Substitutions in a minibinder against 3-dehydroquinate dehydratase

Target sequence: MKRVLVILGPNLNMVGVREKGVYGDETAESINLQILEHAQKLGYSCEIFQSNHEGDIIDKIHACRGNYDGVVLNAGALTHYSYALHDAIACVRIPFVETHMSNIHAREEFRHKSVIADVCAGQICGFGKFSYFLALDALKNLM

Starting binder sequence: GKVVRQIDVVIFLKKLKDKGKMQRIVDTMIKSVTDALEERLEGYTILSISHVESDAVDENGNDYVVLSFTALYEEEQ

Predicted starting complex, target first:
């Protein structure tokens, strides 16, 4: 059984709290349950880890060695400037799929660049919660 | 009346040296995106779902396979 880790970076615990509009305002909790359900359908053992603290995320990435087969990573804003995160990913020899709910390429200029993209197996963005489901599917052939 | 709507979906996959493994990943993503679009559009009349495979290189010289999907569907107005 493949073991998959989903890492959610800063502020992703607040999904569905500040958003407005007619469209689905699903909470982080609801989305996480659906991620786990999708992982179960794929036959994965799946854990979700969220932190607002860069050091905690780096420590969790380091702990992946020998414990997980693949990672779905939405690093939040750390994606755009954390070279420490880049180096942590580079040290771990398992596939990471960079994932974003929003289309980062349609947002502020500073969000267009990912400093972690070159150490990840691919980037999936702009599908809302389906970005996570697609990332889990992508891992199937990377692990 | 009915209005034709469009969803565009783009995925970047870093190229692998193992061509067979790369093709399996591409095939999996084509199926997965198509299934996700059909699920998202449940209850609508789907007119088409199509995709184009292309290549891209980012500013750092990384090579990607790019999968570009277009879904057309009817929405009641």
């Amino acid at each position: 059984m493949k073991r998959v880790l989903v890492i959610l970076g800063p502020n992703l615990n607040m999904v569905g709290v500040r958003e407005k509009g007619v469209y689905g305002d699903e909470t982080a909790e609801s989305i996480n349950l659906q991620i786990l359900e999708h992982a179960q359908k794929l036959g994965y053992s799946c854990e979700i880890f969220q932190s607002n603290h860069e050091g905690d995320i780096i420590d969790k990435i380091h702990a992946c060695r020998g414990n997980y087969d693949g990672v779905v990573l939405n690093a939040g804003a750390l994606t755009h400037y954390s070279y420490a995160l880049h180096d942590a990913i580079a040290c771990v020899r398992i596939p990471f799929v960079e994932t974003h709910m929003s289309n980062i390429h349609a947002r502020e200029e500073f969000r267009h660049k990912s400093v972690i993209a070159d150490v990840c197996a691919g980037q999936i963005c702009g599908f809302g919660k389906f970005s996570y489901f697609l990332a889990l599917d992508a891992l199937k052939n990377l692990m | 009346g009915k209005v034709v709507r469009q969803i565009d979906v783009v995925i970047f996959l870093k190229k692998l040296k193992d061509k067979g493994k790369m093709q399996r990943i591409v095939d999996t993503m084509i199926k997965s995106v198509t299934d996700a679009l059909e699920e998202r559009l449940e209850g609508y009349t789907i007119l088409s779902i199509s995709h184009v495979e292309s290549d891209a290189v980012d500013e750092n010289g990384n090579d990607y396979v790019v999968l570009s999907f277009t879904a057309l569907y009817e929405e009641e107005q």

The site on 3-dehydroquinate dehydratase comprised a strand (Gly122 to Cys125), the loop after it (Gly126 and Phe127) and a helical face running from Phe130 to Leu142. The first strand of the 77-residue binder made backbone hydrogen bonds with target Ala121 and Gln123, while its helix lay along the helical face. Below, Val22, Tyr23 and all residues numbered above 100 belong to the target, and the rest to the binder. All structures and outcomes were computed with a structural model, so they are plausible predictions that no experiment has checked.

Step 1. H51S left predicted binding essentially unchanged, and the starting design remained the current lead. Neither histidine nor serine at this position in the binder's second strand made a lasting contact with the target.

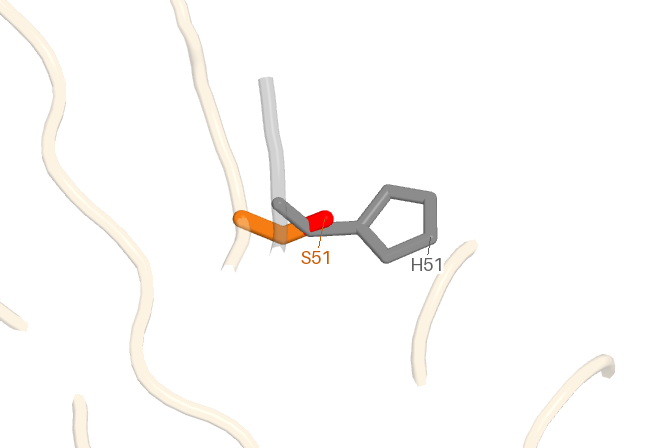
H51S, with the old side chain in gray and the new one in orange; target residues, blue in close-ups, are too distant to appear here. In every panel, a dashed line is a polar contact in that particular model; the text follows the consensus of the predictions, so the two can differ.

Step 2. S32R was predicted to weaken binding and was set aside. Ser32, in the binder helix, had rested against target Asp137 and hydrogen-bonded to it. Arginine can in principle pair with aspartate, but here it could not be placed reliably, so the long side chain may have fitted poorly where a small hydroxyl had served.

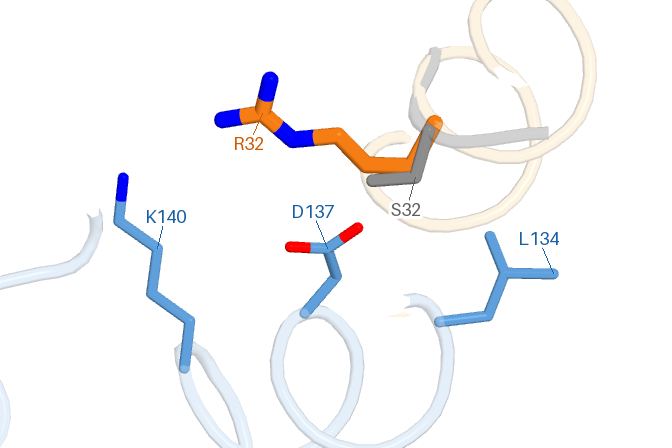
S32R beside target Leu134, Asp137 and Lys140.

Step 3. S50T was predicted to be harmless but was not retained. This second-strand position had no persistent contact with the target, with or without the added methyl group.

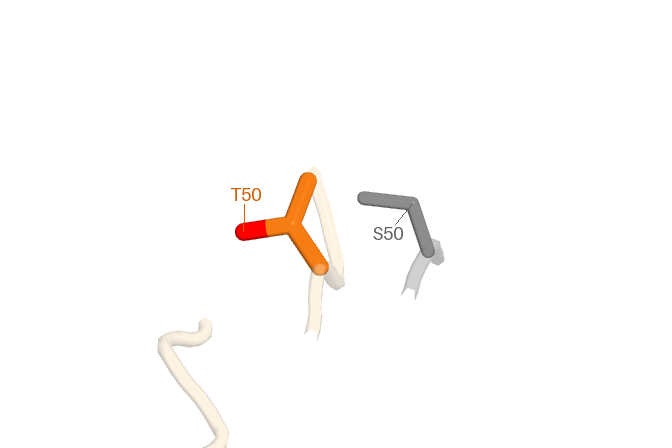
S50T, with no target residue near enough to be shown.

Step 4. With I25L, predicted binding was much stronger, and the variant became the current lead. Ile25, in the binder helix, had touched target Asn141 and Leu142; leucine kept both and also reached Ala138. Elsewhere, Lys14 came against target Asp118, and Leu16 against Leu142. Moving the side-chain branch one carbon outward probably improved the fit to the target helix.

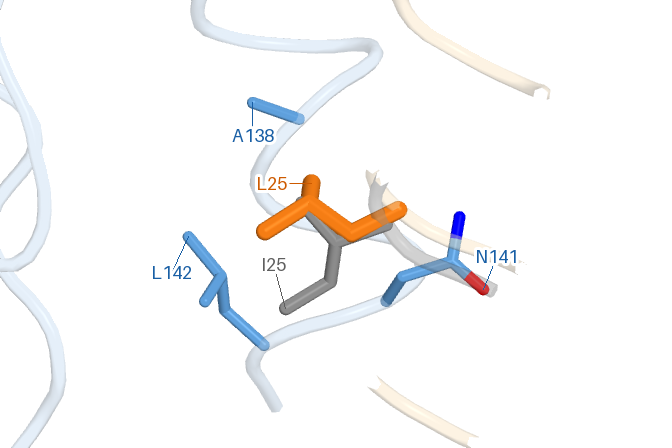
I25L with target Ala138, Asn141 and Leu142.

Step 5. V9A was predicted to strengthen binding greatly and was carried forward. Val9, in the first strand, had contacted target Phe127, whereas alanine lay against both Gly126 and Phe127. Neighboring Val10 gained packing and a backbone hydrogen bond with target Cys125, and Ile11 settled on Phe127, although Met29 lost Leu134 and Leu37 lost Phe127. The smaller side chain probably let the two strands approach and extend their pairing.

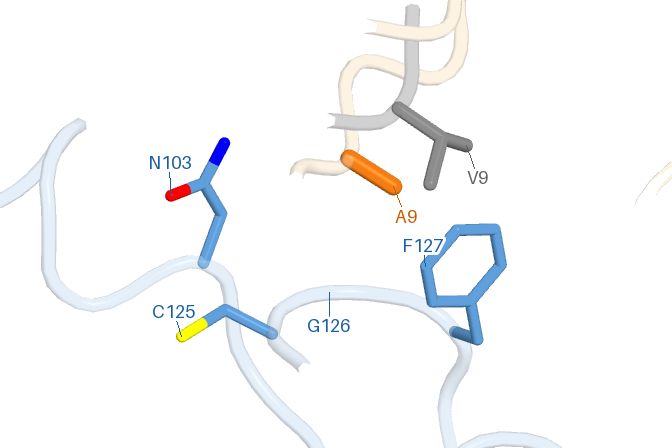
V9A with target Asn103, Cys125, Gly126 and Phe127.

Step 6. V10I/A36Q was predicted to be harmful and was dropped. In the first strand, Ile10 kept the backbone bond to target Cys125 but lost valine's packing there. In the helix, Ala36 had touched only Phe130; glutamine added Phe133, Leu134 and a hydrogen bond to Asp137, while Glu39 lost Phe130. The added contacts brought no net benefit, and the cost could not be assigned to either substitution.

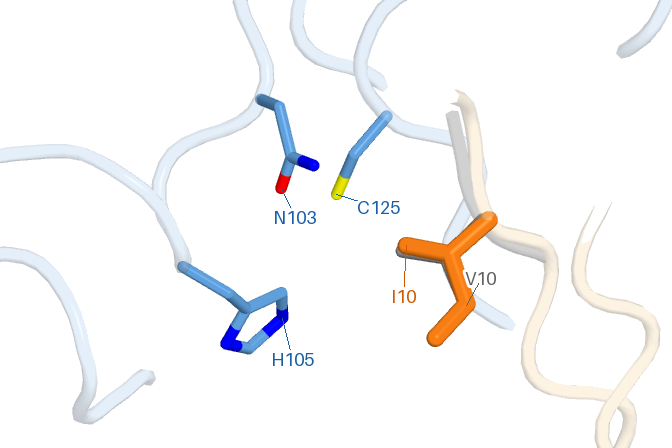
V10I with target Asn103, His105 and Cys125.

Step 7. K21R made no appreciable difference to predicted binding, so the current lead stood. Lys21, in the helix, had only grazed target Asn141, Leu142 and Met143. Arginine hydrogen-bonded to the backbone of Asn141 and Leu142, a gain perhaps offset by Leu25 losing contact with Leu142.

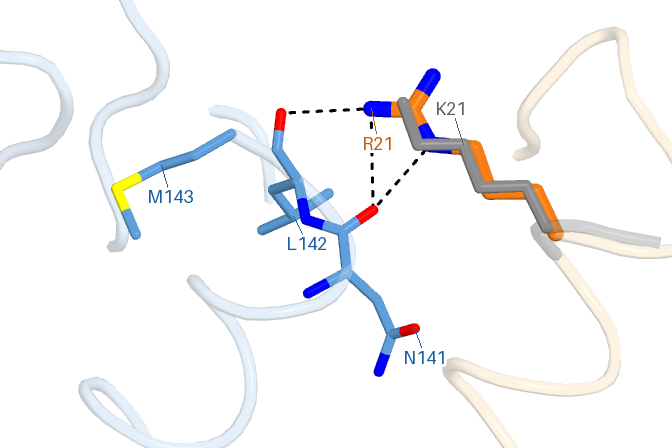
K21R near target Asn141, Leu142 and Met143.

Step 8. A9M gave weaker predicted binding, and alanine was retained. Methionine still touched target Gly126 and Phe127, but Val10 lost both its hydrogen bond and its packing with Cys125, and Phe12 parted from His105. The extra bulk appeared to push the paired strands apart.

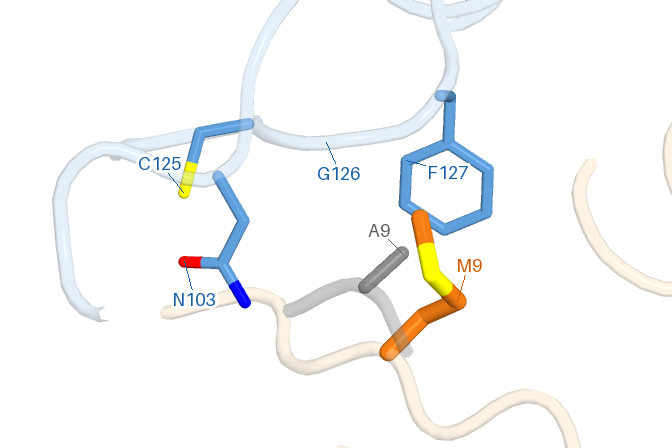
A9M with target Asn103, Cys125, Gly126 and Phe127.

Step 9. R24S was predicted to be neutral and was not adopted. Both side chains at this helix position merely brushed target Asn141. Leu25 lost its contact with Leu142, at no evident cost.

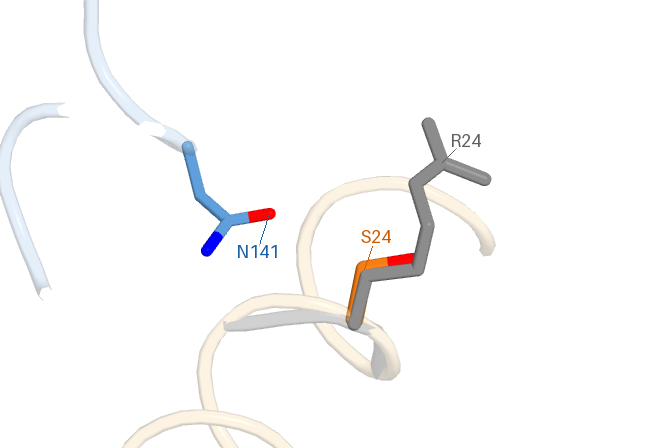
R24S near target Asn141.

Step 10. A9I was predicted to weaken binding severely and was discarded. Isoleucine kept target Phe127 but lost Gly126, Val10 lost its bond and packing with Cys125, and Ile11 left Phe127. New contacts from Ala36, Leu37 and Arg40 to Phe127 did not compensate. A side chain branched next to the backbone seemed especially hard to accommodate here.

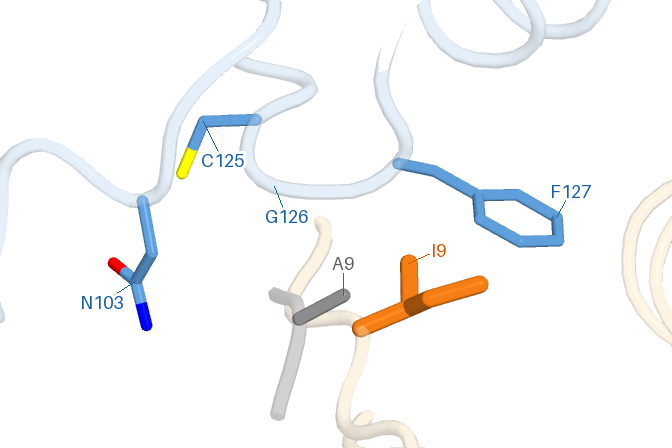
A9I with target Asn103, Cys125, Gly126 and Phe127.

Step 11. For A9V/N60K, predicted binding was much weaker, and neither substitution was kept. Valine gave up alanine's contact with target Gly126. In a binder loop, Lys60 stayed against Asp118 and replaced asparagine's hydrogen bond with a salt bridge. Val10 lost its packing on Cys125, and Lys14 lost its hydrogen bond and packing with Cys120. Step 5 pointed to valine as the likely cause, although N60K was not examined alone.

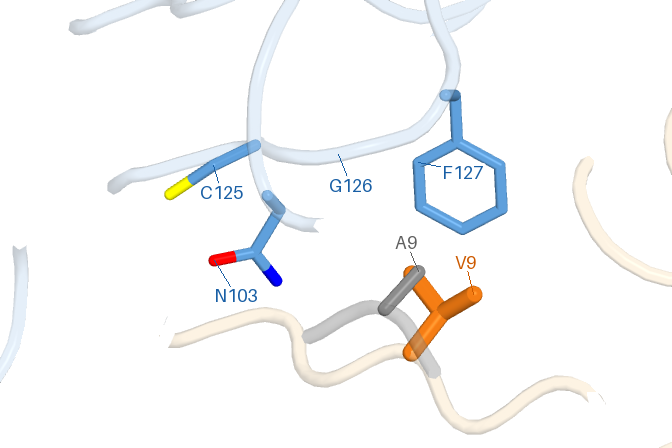
A9V with target Asn103, Cys125, Gly126 and Phe127.

Step 12. K21W/A36L was predicted to be very harmful, leaving the current lead in place. Both positions lay in the helix: tryptophan rested on target Leu142, which lysine had only skimmed, and leucine added Leu134 to alanine's contact with Phe130. Meanwhile, Val10 lost its packing on Cys125 and Lys14 separated from Cys120. Added bulk on the helix may have displaced the first strand, but the two substitutions were not tested apart.

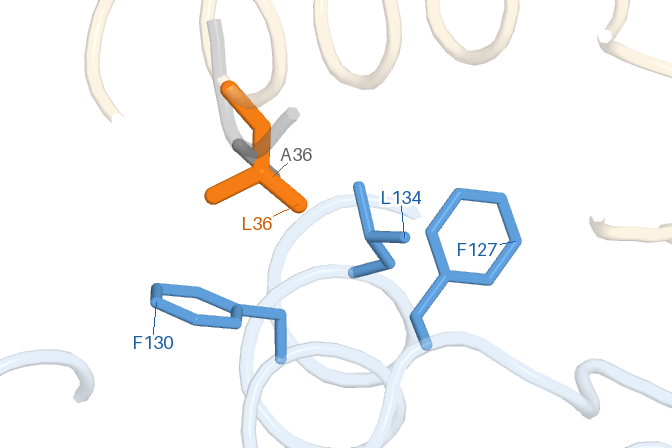
A36L with target Phe127, Phe130 and Leu134.

Step 13. V33A/R40A was predicted to be helpful and became the current lead. In the helix, Ala33 kept valine's contacts with target Phe127 and Leu134, while Ala40 kept arginine's contact with Phe130 and added target Tyr23. Binder Ile7 reached target Val22 and Tyr23, and Leu37 returned to Phe127. Ser32 lost its packing on Asp137 but kept the hydrogen bond. Shorter side chains may have let the helix settle closer, though neither substitution could be credited alone.

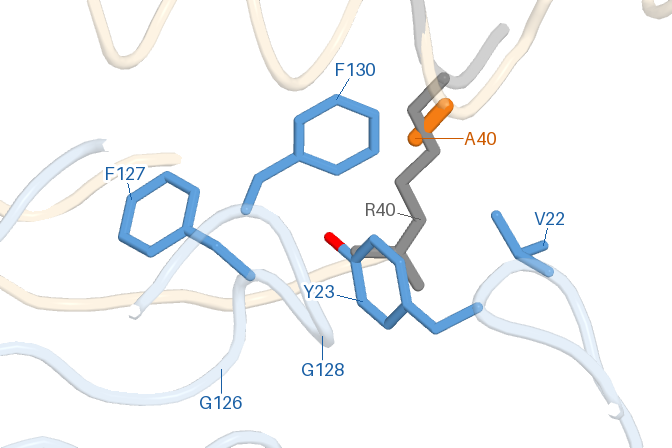
R40A with target Val22, Tyr23, Phe127 and Phe130 among the surrounding residues.

Step 14. With R24A, predicted binding stayed about the same, and arginine was retained. Alanine, like arginine and serine before it, made only marginal contact with target Asn141, suggesting that this helix position contributed little.

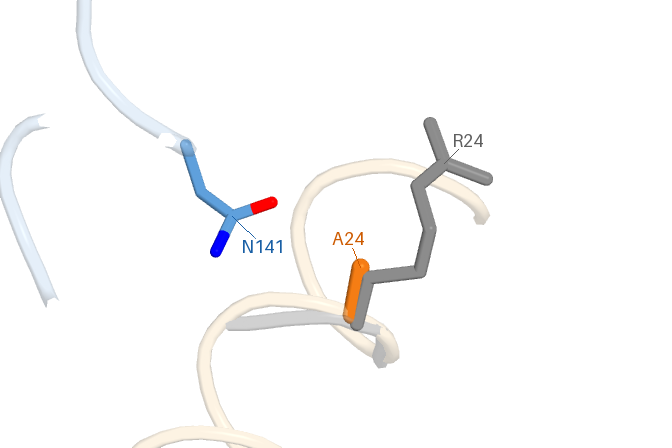
R24A near target Asn141.

Step 15. L25F was predicted to be harmless but did not replace the current lead. Phenylalanine kept leucine's contacts with target Ala138 and Asn141 and added Leu142, while Leu16 lost Leu142 and Met29 gained Leu134. Leucine and phenylalanine both reached Ala138, which may be what set them apart from isoleucine.

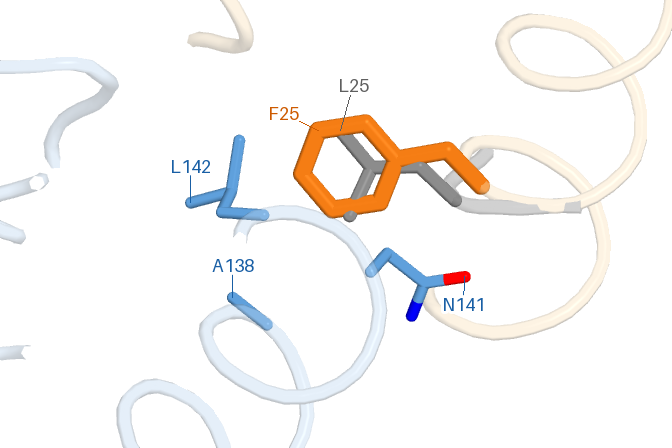
L25F with target Ala138, Asn141 and Leu142.

Step 16. K14E/T28N had little net effect on predicted binding and was not kept. In the first strand, Glu14 preserved the backbone pairing with target Ala121. It lost lysine's hydrogen bonds to the Asp118 and Cys120 backbone, along with the packing on Cys120 and Ala121. In the helix, Asn28 hydrogen-bonded to Asn141, which threonine had scarcely reached. Met29 shifted from Asp137 to Leu134, Asn60 lost its packing on Asp118, and Asp58 moved away from the like charge of Asp118. Gains and losses may have cancelled.

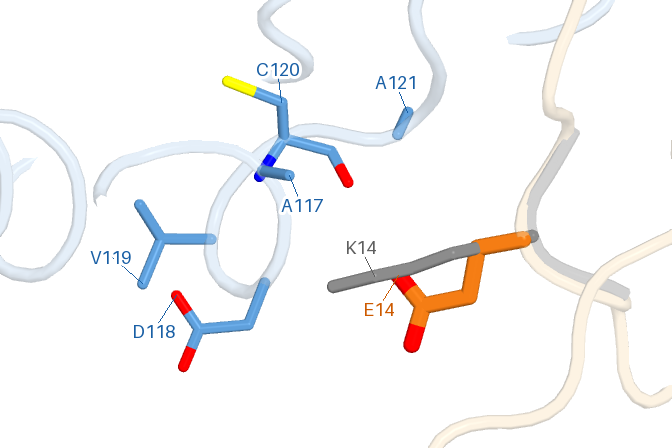
K14E with target residues Ala117 to Ala121.

Step 17. E39S neither strengthened nor weakened predicted binding, and glutamate stayed. Both residues lay against target Phe130, so this helix contact seemed to need neither length nor charge.

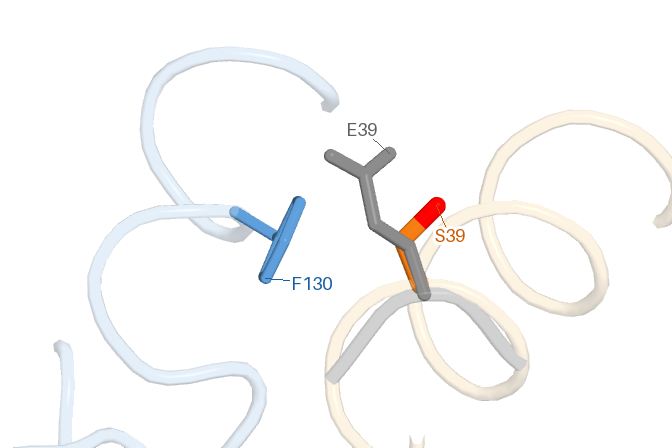
E39S beside target Phe130.

Step 18. F12W/E59N was predicted to be neutral and was not carried forward. In the first strand, Trp12 kept the backbone bond to target Gln123 but lost phenylalanine's packing on His105 and Gln123. In the loop, Asn59 gave up glutamate's salt bridge to Lys113. Lys14 gained contact with Asp118, but the contacts did not clearly explain why the losses were tolerated.

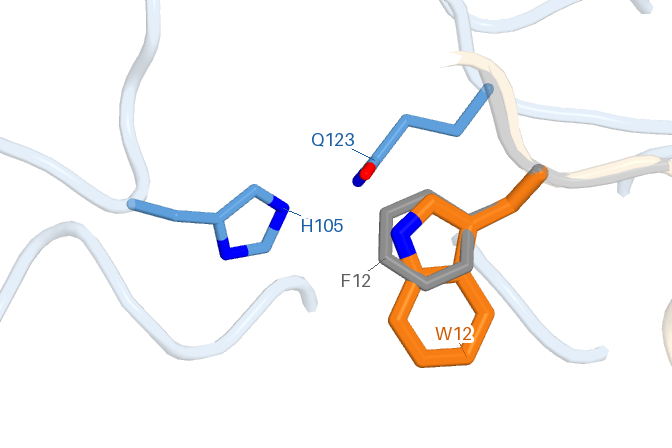
F12W with target His105 and Gln123.

Step 19. F69Y left predicted binding much as it was, and the current lead was unchanged. Either ring at this third-strand position rested on target Phe127. Thr28 gained a contact with Asp137, without evident benefit.

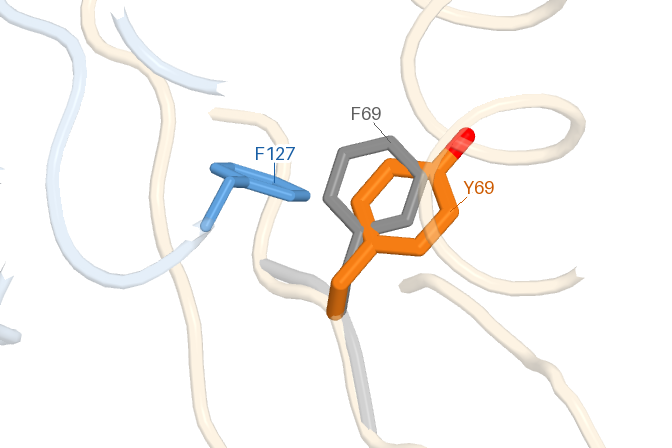
F69Y beside target Phe127.

The best design overall was the lead from step 13, carrying V9A/I25L/V33A/R40A. Its predicted binding was much stronger than that of the starting design, and its interface was modelled with confidence.

Final binder sequence: GKVVRQIDAVIFLKKLKDKGKMQRLVDTMIKSATDALEEALEGYTILSISHVESDAVDENGNDYVVLSFTALYEEEQ

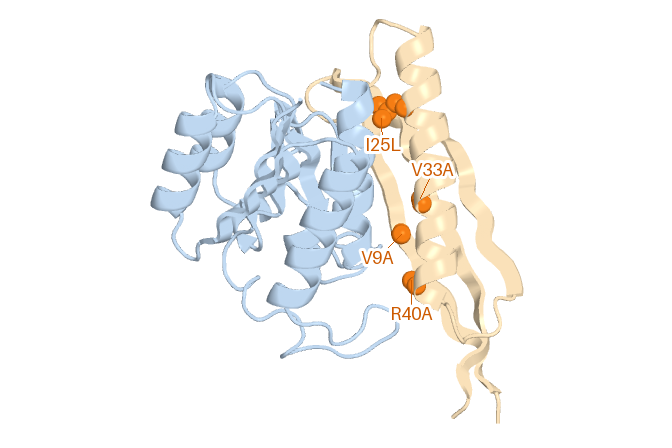
The final complex, with the target in pale blue, the binder in pale orange and the side chains of V9A/I25L/V33A/R40A as orange spheres.

The predictions favored a binder whose first strand paired closely with the target, through backbone bonds from positions 10, 12 and 14 to Cys125, Gln123 and Ala121. Alanine at position 9, against target Gly126 and Phe127, suited this pairing best. Methionine was unfavorable there, and the branched valine and isoleucine more so. Ile11, Leu37 and an aromatic ring at position 69 supplied further hydrophobic cover for Phe127.

On the binder helix, the predictions favored leucine or phenylalanine over isoleucine at position 25, serine over arginine at position 32 opposite target Asp137, and alanines together at positions 33 and 40. Positions 24, 39, 50 and 51 tolerated the substitutions tried. The main thing to avoid was bulk where the chains came close: at position 9, at position 32 and possibly at position 36, where larger residues were tried only alongside other substitutions.